# Reading a minibinder interface on an acyl carrier protein

The binder covers a patch of helix and loop where a tyrosine and several aliphatic side chains lie among charged groups, most of them acidic. This surface belongs to the target, an acyl carrier protein from Actinomycetes, and the sequence shown may be a single domain of it.

Target sequence: MPPSEAVEPAPAAQANNEGDDVVDRPTARAIRSDLQSDLARVLYCDETDLSDDATFVELGLDSILGLEFLASINARYGIRENIDAVYEHPTLAQLTQYLAQRVSAQAGDR

Starting minibinder, 70 residues: RFSKKDWKKIFKYMRKKVKEKLPIEEAVELVKKLRDYARQGSEKSLEQMLELFKKYVPDEAEEALKQFFQ

Here is the predicted structure of the unmutated complex.
Amino acid sequence: MPPSEAVEPAPAAQANNEGDDVVDRPTARAIRSDLQSDLARVLYCDETDLSDDATFVELGLDSILGLEFLASINARYGIRENIDAVYEHPTLAQLTQYLAQRVSAQAGDR
Amino acid sequence: RFSKKDWKKIFKYMRKKVKEKLPIEEAVELVKKLRDYARQGSEKSLEQMLELFKKYVPDEAEEALKQFFQ
């Protein structure tokens, strides 16, 4: 059985000037932390006020702030969700679980 | 001068008026700036917040002065 992989994957050494973005897959824990930080900023409140199980509407999210929150999510993870993602997963716990799956699926498709 | 609750109240008030008066894309960007001034929480940032609100929502600026700045 011939060993056919003497070829090292192209490390980014030659791209250290610019080159390919190496994007780590975010973990659910990292996504949860990101969402809490973004939501507290958007709502103008302390992160410690954000329960995993309160709905975004109960926390004070409205249509303007929801669009801002969504835009931060799309920009951070390189995805194009619409506002339905926030309505259908209306708590930090649910949205974290959805985005962890969504981002993992996108990275797998590459 | 303003407590943290006062800053949240004026931010919420201005956000409501911006939503009523501006197209959603402009409203989102203006709200980001208003929040930044509220977060700074100084007398200077309050003046900047009011000036920005007056620039984009002039029909509502006089009422805002009556409610929050008399």
């Amino acid at each position: 059985m011939p060993p056919s992989e003497a070829v090292e994957p192209a490390p980014a050494a030659q791209a250290n000037n610019e080159g390919d973005d190496v994007v780590d897959r975010p973990t659910a824990r990292a996504i949860r932390s990101d969402l809490q930080s973004d939501l507290a900023r958007v709502l103008y409140c302390d992160e410690t006020d954000l329960s995993d199980d309160a709905t975004f509407v109960e926390l004070g999210l409205d249509s303007i702030l929801g669009l801002e929150f969504l835009a931060s999510i799309n920009a951070r993870y390189g995805i194009r969700e619409n506002i339905d993602a926030v309505y259908e997963h209306p708590t930090l716990a649910q949205l974290t679980q959805y985005l962890a799956q969504r981002v993992s699926a996108q990275a797998g498709d590459r | 001068r303003f407590s943290k609750k006062d800053w949240k109240k004026i931010f919420k008030y201005m956000r409501k008026k911006v939503k009523e008066k501006l197209p959603i894309e402009e409203a989102v960007e203006l709200v980001k700036k208003l929040r930044d001034y509220a977060r700074q929480g100084s007398e200077k940032s309050l003046e900047q917040m009011l000036e920005l609100f007056k620039k984009y929502v002039p029909d509502e600026a006089e009422e805002a002065l009556k409610q929050f700045f008399q």

Binder helices 1 and 2 form the starting interface. Binder residues W7, K8, F11, R35, A38 and R39 gather around target Y44, while K19, I24, A27, V28 and V31 cover target I64 and L67.

Every structure and outcome here comes from prediction, with no affinity measured. Each design is made from the baseline, the best design so far, and compared with it. Edits always refer to the binder.

## 1. K19L

Problem: What happens when K19L puts leucine in place of a helix 1 lysine?

Solution: The edit is computed to be strongly unfavorable. K19 hydrogen-bonds to target S63 and rests against target I64, whereas the leucine design has no reliable predicted placement. Losing lysine's reach and polar tip may be responsible. The starting design remains the baseline.

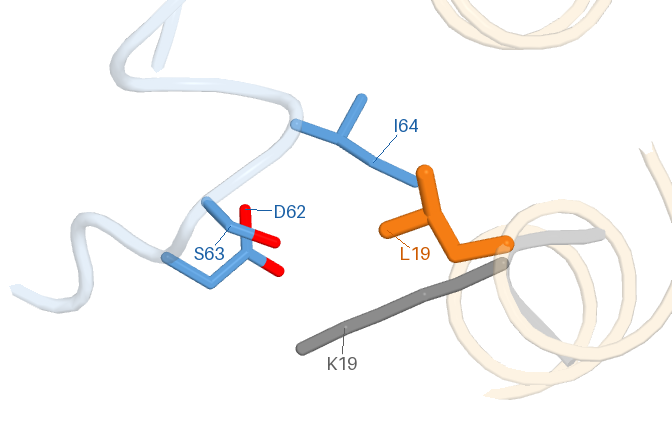
K19L overlaid on the earlier pose, with the old side chain gray, the new one orange and target D62, S63 and I64 blue. Only one of the repeated predictions is pictured each time, with dashes for its possible hydrogen bonds; only those that persist from model to model count as bonds in the text.

## 2. V31L

Problem: How does V31L, a small enlargement in helix 2, fare?

Solution: It is computed to be highly unfavorable, and valine stays. V31 lies against target I64, but with leucine the complex cannot be modelled with confidence. Both residues are hydrophobic, which suggests that size or branching matters here.

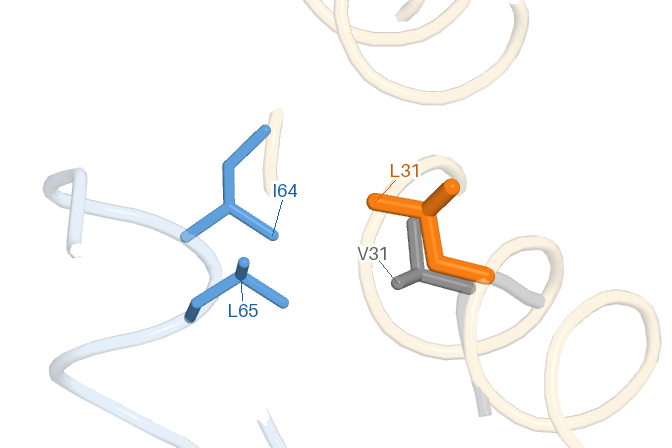
V31L beside target I64 and L65.

## 3. W7R

Problem: What does W7R, trading an aromatic ring for a charge in helix 1, do?

Solution: This trade is computed to be favorable. W7 packs against target Y44, and R7 hydrogen-bonds to it instead. Binder R15 stops packing against target D62 but keeps their salt bridge. A flexible hydrogen-bond donor may suit this side of the tyrosine better than a bulky ring. W7R enters the baseline.

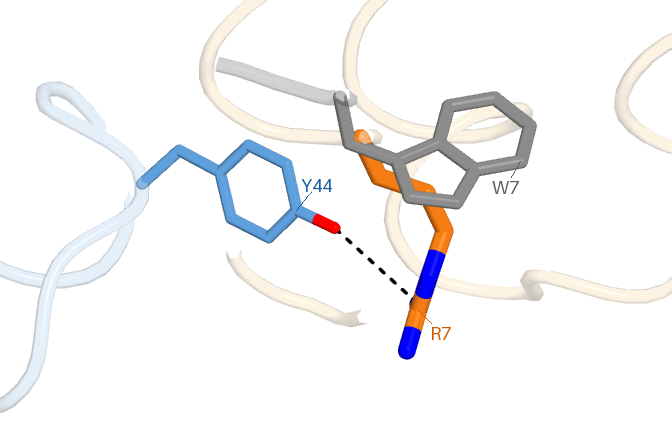
W7R next to target Y44.

## 4. R15M and A38V

Problem: How does the design respond to R15M in helix 1 together with A38V in helix 2?

Solution: The pair is computed to be very unfavorable and is dropped. In the baseline, R15 forms a salt bridge with target D62 and touches target L65, while A38 sits against target Y44 and hydrogen-bonds to it through the backbone. No dependable arrangement emerges after editing. Lost charge or crowding by valine could each be the cause.

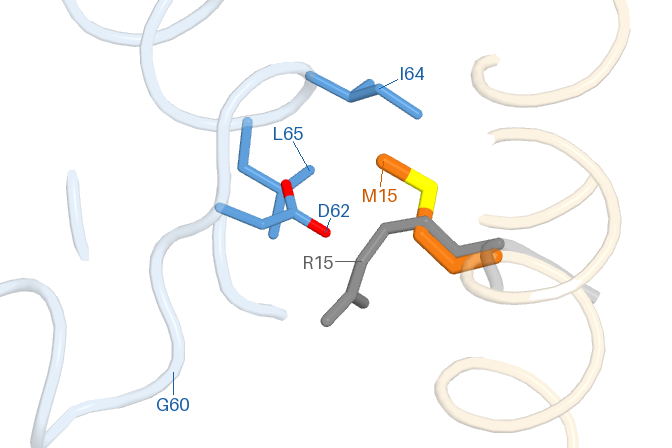
R15M overlaid on the earlier pose, near target G60, D62, I64 and L65.

## 5. R39Y

Problem: What follows when R39Y brings a tyrosine into helix 2?

Solution: The result is computed to be unfavorable by a wide margin, so R39 stays. Old and new side chains both lie against target Y44, and the contacts leave the loss unexplained.

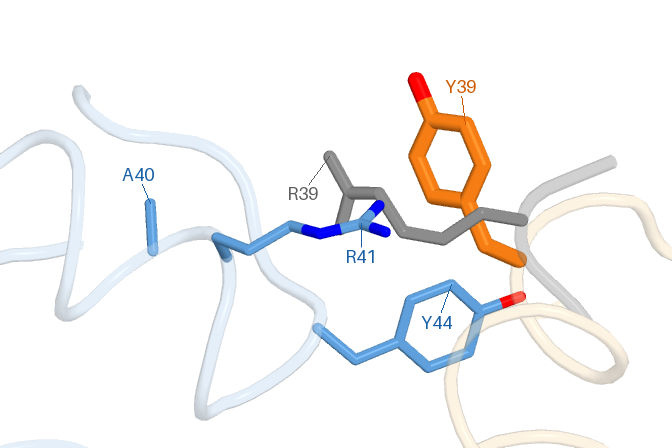
R39Y with target A40, R41 and Y44.

## 6. R7F and K8R

Problem: What is the effect of the neighboring helix 1 edits R7F and K8R?

Solution: Together they are computed to be strongly unfavorable. F7 only grazes target Y44, losing the hydrogen bond made by R7. R8 keeps lysine's packing against that tyrosine, adding a hydrogen bond to its backbone and a salt bridge with target D46. New contacts at one position evidently need not improve the whole design. Neither edit is kept.

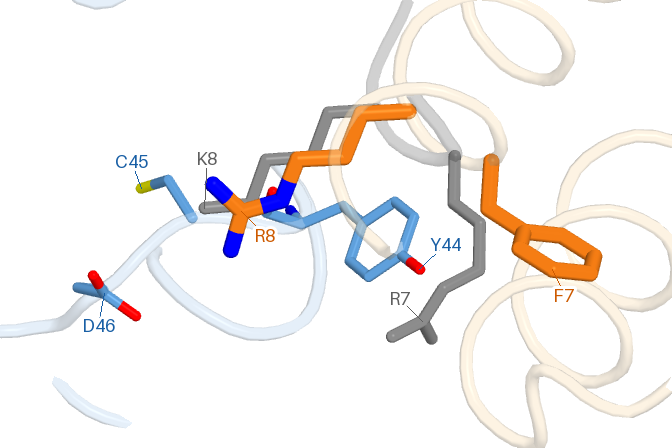
R7F and K8R near target Y44, C45 and D46.

## 7. R39K

Problem: How does R39K, exchanging basic residues in helix 2, compare with the baseline?

Solution: The exchange is computed to be roughly neutral. K39 rests against target Y44 as arginine does, and binder R15 regains its packing against target D62. Either long, positive side chain appears acceptable at position 39. The baseline retains arginine.

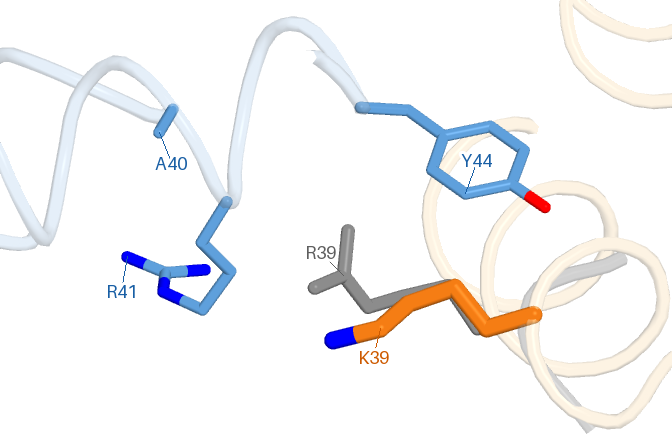
R39K beside target A40, R41 and Y44.

## 8. I24M

Problem: What comes of I24M, which places an unbranched hydrophobic residue in helix 2?

Solution: Methionine is computed to be highly unfavorable. I24 contacts target I64 and L67 in the baseline, while the edited binder's position is uncertain. Isoleucine's compact, branched shape may fit these aliphatic residues in a way that a flexible chain cannot. I24 is retained.

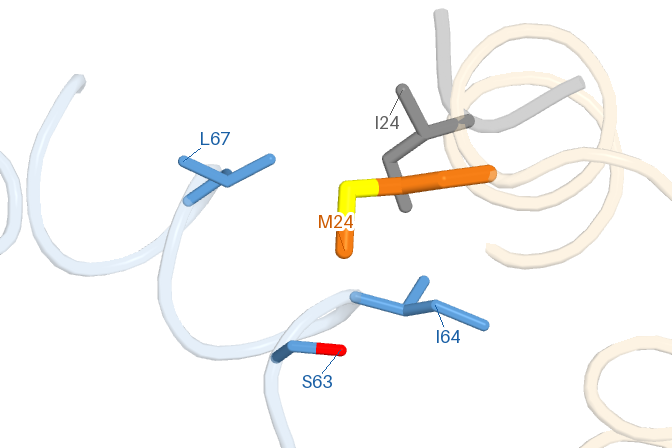
I24M near target S63, I64 and L67.

## 9. R15M and R39E

Problem: How do R15M in helix 1 and R39E in helix 2 fare together?

Solution: The combination is computed to be very unfavorable and is set aside. M15 still touches target L65 but loses the salt bridge to target D62. E39 stays against target Y44 and adds packing and a salt bridge with target R41.

Elsewhere, binder K19 pairs with target D62, and target R41 gains a salt bridge from binder D36 and packing from binder R35. These gains may not offset removing positive charge opposite a largely acidic surface.

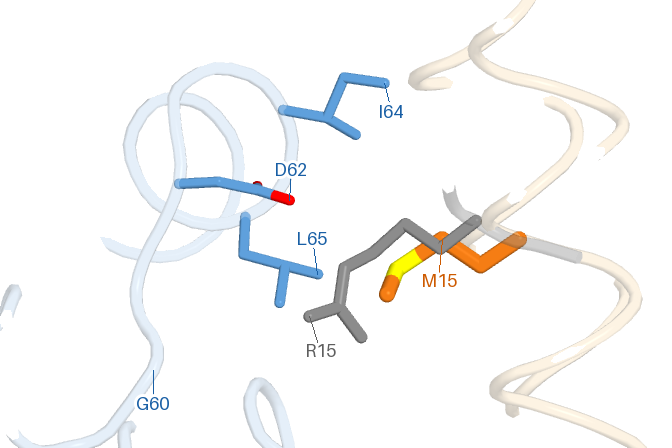
R15M among target G60, D62, I64 and L65.

## 10. K8P

Problem: What does K8P in helix 1 do to the design?

Solution: Proline is computed to be strongly unfavorable, and K8 remains. Both residues touch target Y44, so the contacts offer no explanation. Proline lacks both a backbone amide hydrogen and lysine's charge, and so may disturb the helix or its attraction to the target.

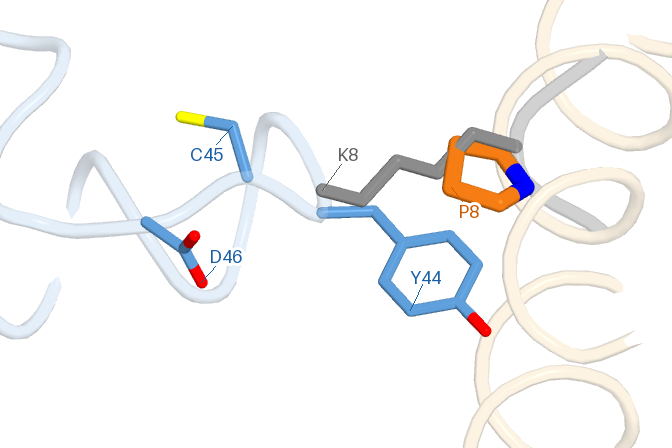
K8P alongside target Y44, C45 and D46.

## 11. R7F

Problem: What happens with R7F alone in helix 1?

Solution: By itself, the edit is computed to be highly unfavorable. The hydrogen bond from R7 to target Y44 gives way to a glancing contact. R7F is therefore enough to produce a loss like that in design 6, supporting the inference that a polar group suits this position better than a ring. The baseline keeps R7.

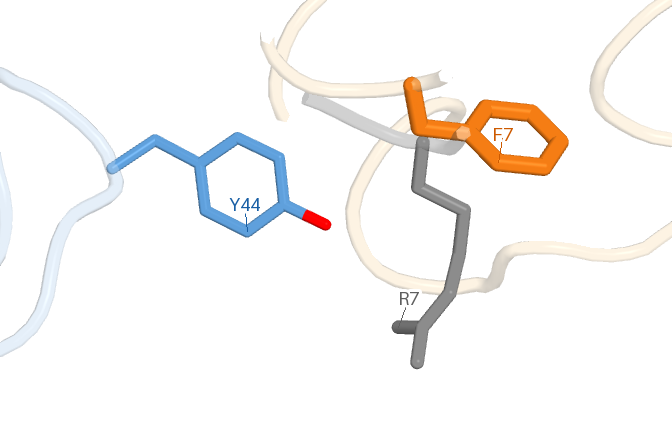
R7F next to target Y44.

## 12. R39E

Problem: How does the helix 2 charge reversal R39E fare on its own?

Solution: The reversal is computed to be unfavorable and is not adopted. Glutamate still lies against target Y44, so no lost contact explains it. With lysine tolerated and tyrosine and glutamate both costly, position 39 seems to prefer positive charge. The larger loss in design 9 suggests that R15M adds a penalty there.

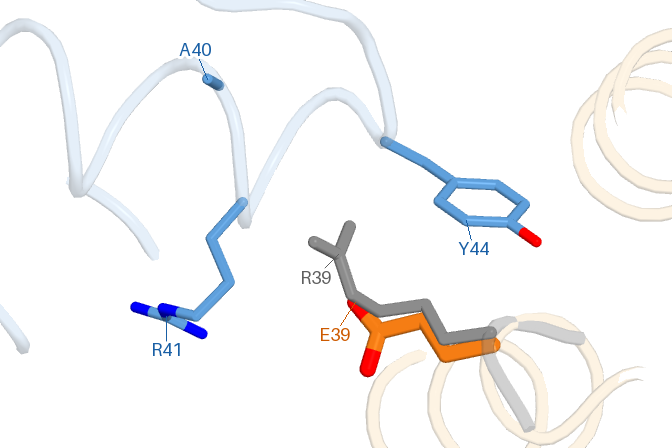
R39E with target A40, R41 and Y44.

## 13. F11W and R15K

Problem: What results from combining F11W and R15K in helix 1?

Solution: This design is computed to be favorable and becomes the baseline. W11 keeps phenylalanine's contact with target Y44 and also reaches target L65. K15 preserves arginine's salt bridge to target D62 and its packing against target L65.

Binder K4 gains a salt bridge to target D46, binder K8 a hydrogen bond to the backbone of target Y44, and binder R35 packing against target R41. The larger ring may fill the interface better while lysine maintains the charge, but neither edit can be credited separately.

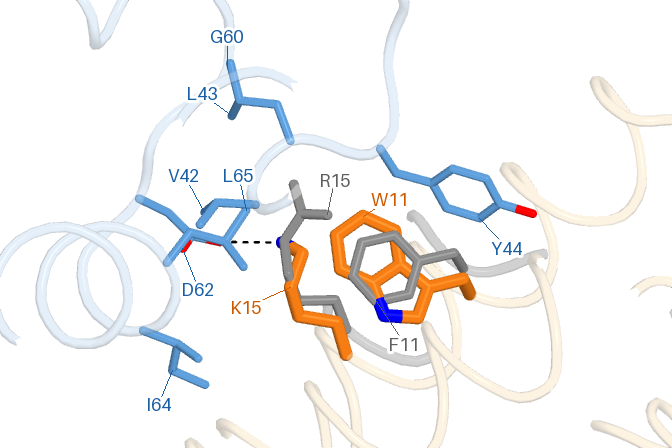
F11W and R15K facing target residues including Y44, D62 and L65.

## 14. K8R and R39Y

Problem: How does the baseline take K8R in helix 1 with R39Y in helix 2?

Solution: These edits are computed to be unfavorable, and neither is carried forward. R8 retains lysine's contacts with target Y44 and adds a hydrogen bond to the backbone of target L43. Y39 stays against target Y44, while binder R35 loses its packing against target R41. Design 5 makes R39Y the likelier cause, although that comparison uses an earlier baseline.

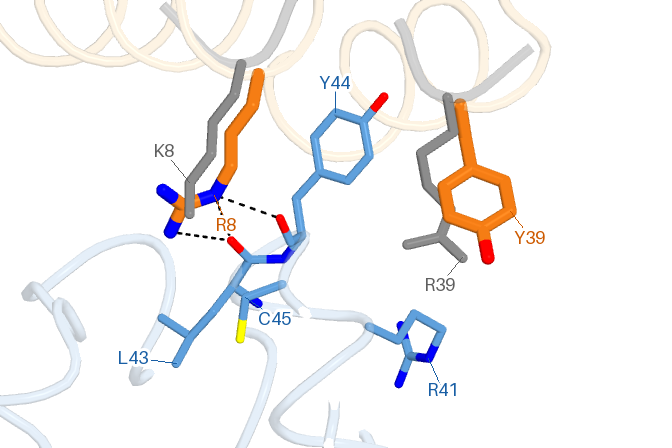
K8R and R39Y around target R41, L43, Y44 and C45.

## 15. R7V and K15F

Problem: What happens when R7V and K15F make helix 1 more hydrophobic?

Solution: The change is computed to be very unfavorable, leaving the baseline as it is. R7 only brushes target Y44 in this baseline, as does V7. F15 lies against target D62, I64 and L65 but cannot form lysine's salt bridge.

Binder K19 now pairs with target D62, while binder K4 loses its bridge to target D46 and binder W11 its packing against target L65. Placing a nonpolar ring against a carboxylate is plausibly costly, though R7V may contribute too.

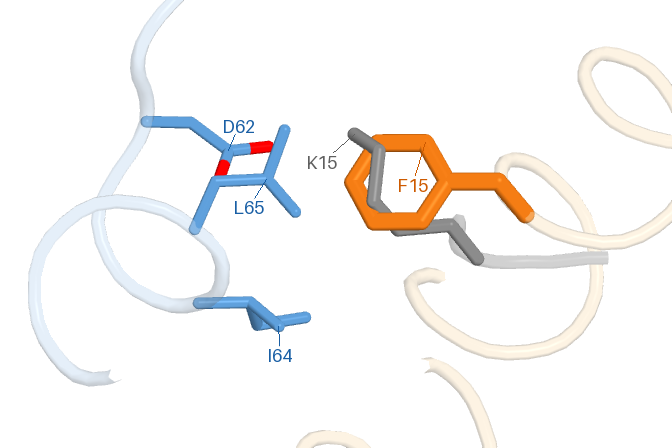
K15F near target D62, I64 and L65.

## 16. K54G

Problem: What is the effect of K54G in helix 3?

Solution: Glycine is computed to make little difference, and the baseline keeps K54. Neither residue makes a lasting contact with the target, which probably explains the tolerance. The salt bridge from binder K4 to target D46 disappears, suggesting that it is dispensable.

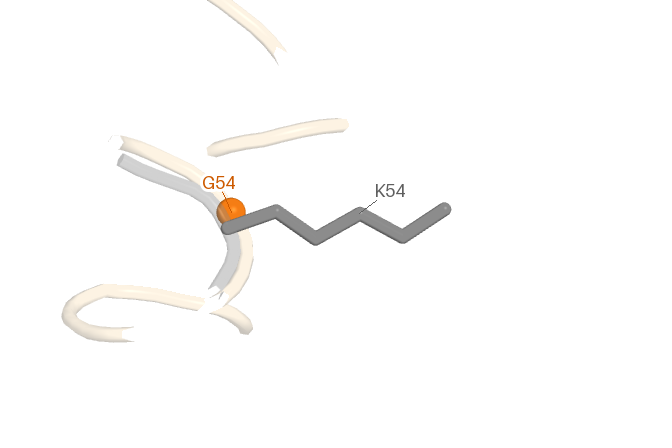
K54G, with no target residue near enough to be drawn.

## 17. K8Y and K19L

Problem: How do the helix 1 edits K8Y and K19L fare as a pair?

Solution: They are computed to be strongly unfavorable and are discarded. In the baseline, K8 rests against target Y44 and hydrogen-bonds to its backbone, and K19 touches target I64. The edited binder cannot be placed reliably, so its contacts are unknown. K19L has a similar effect in design 1 and may suffice here, leaving the role of K8Y open.

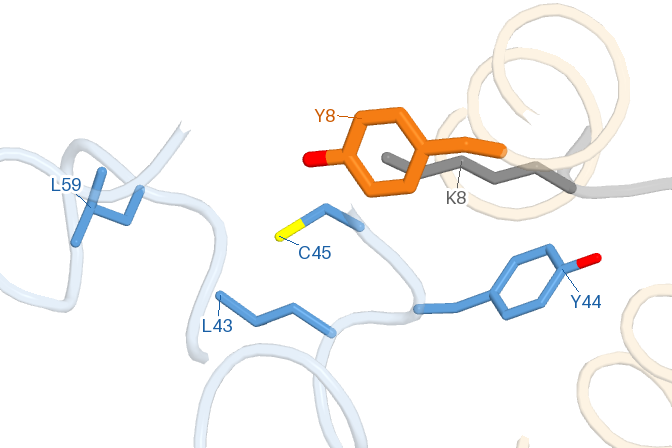
K8Y beside target L43, Y44, C45 and L59.

## The resulting binder

Design 13 is the best overall, carrying W7R, F11W and R15K. It is computed to be far more favorable than the start, and its interface is predicted with confidence.

Final sequence: RFSKKDRKKIWKYMKKKVKEKLPIEEAVELVKKLRDYARQGSEKSLEQMLELFKKYVPDEAEEALKQFFQ

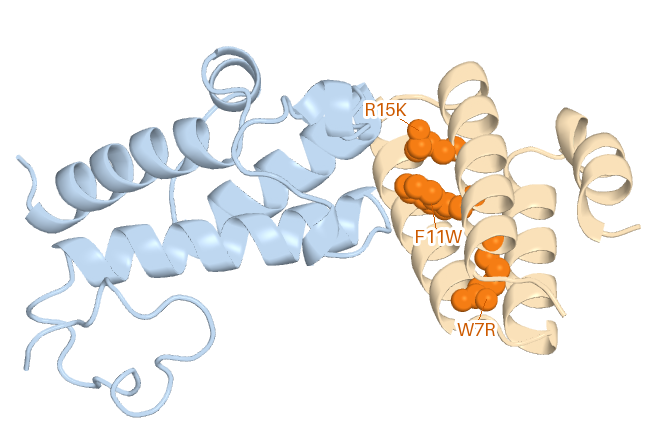
The whole final complex, with the target pale blue, the binder pale orange and side chains that differ from the start as orange spheres.

## What this target wants from a binder

The predictions favor surrounding target Y44 with both packing and hydrogen bonds. Binder K8 and A38 supply both, W11 spans target Y44 and L65, and position 39 does best with arginine or lysine. Arginine is preferred to the aromatic residues tried at binder position 7, although its final contact is slight.

Over target I64 and L67, the predictions favor keeping the compact hydrophobic face of binder I24, A27, V28 and V31, with K19 alongside. Even the conservative edits I24M and V31L are computed to be very costly.

The target's acidic groups appear to call for basic partners. Lysine or arginine at binder position 15 pairs with target D62. Binder K32 and R35 meet target E68, and R35 also hydrogen-bonds to the backbone of target R41 and V42, though neither binder position is tested by an edit.

The predictions argue against nonpolar replacements at binder positions 15 and 19, proline at 8, and tyrosine or glutamate at 39. They favor extending hydrophobic contact while preserving the positive charge around it.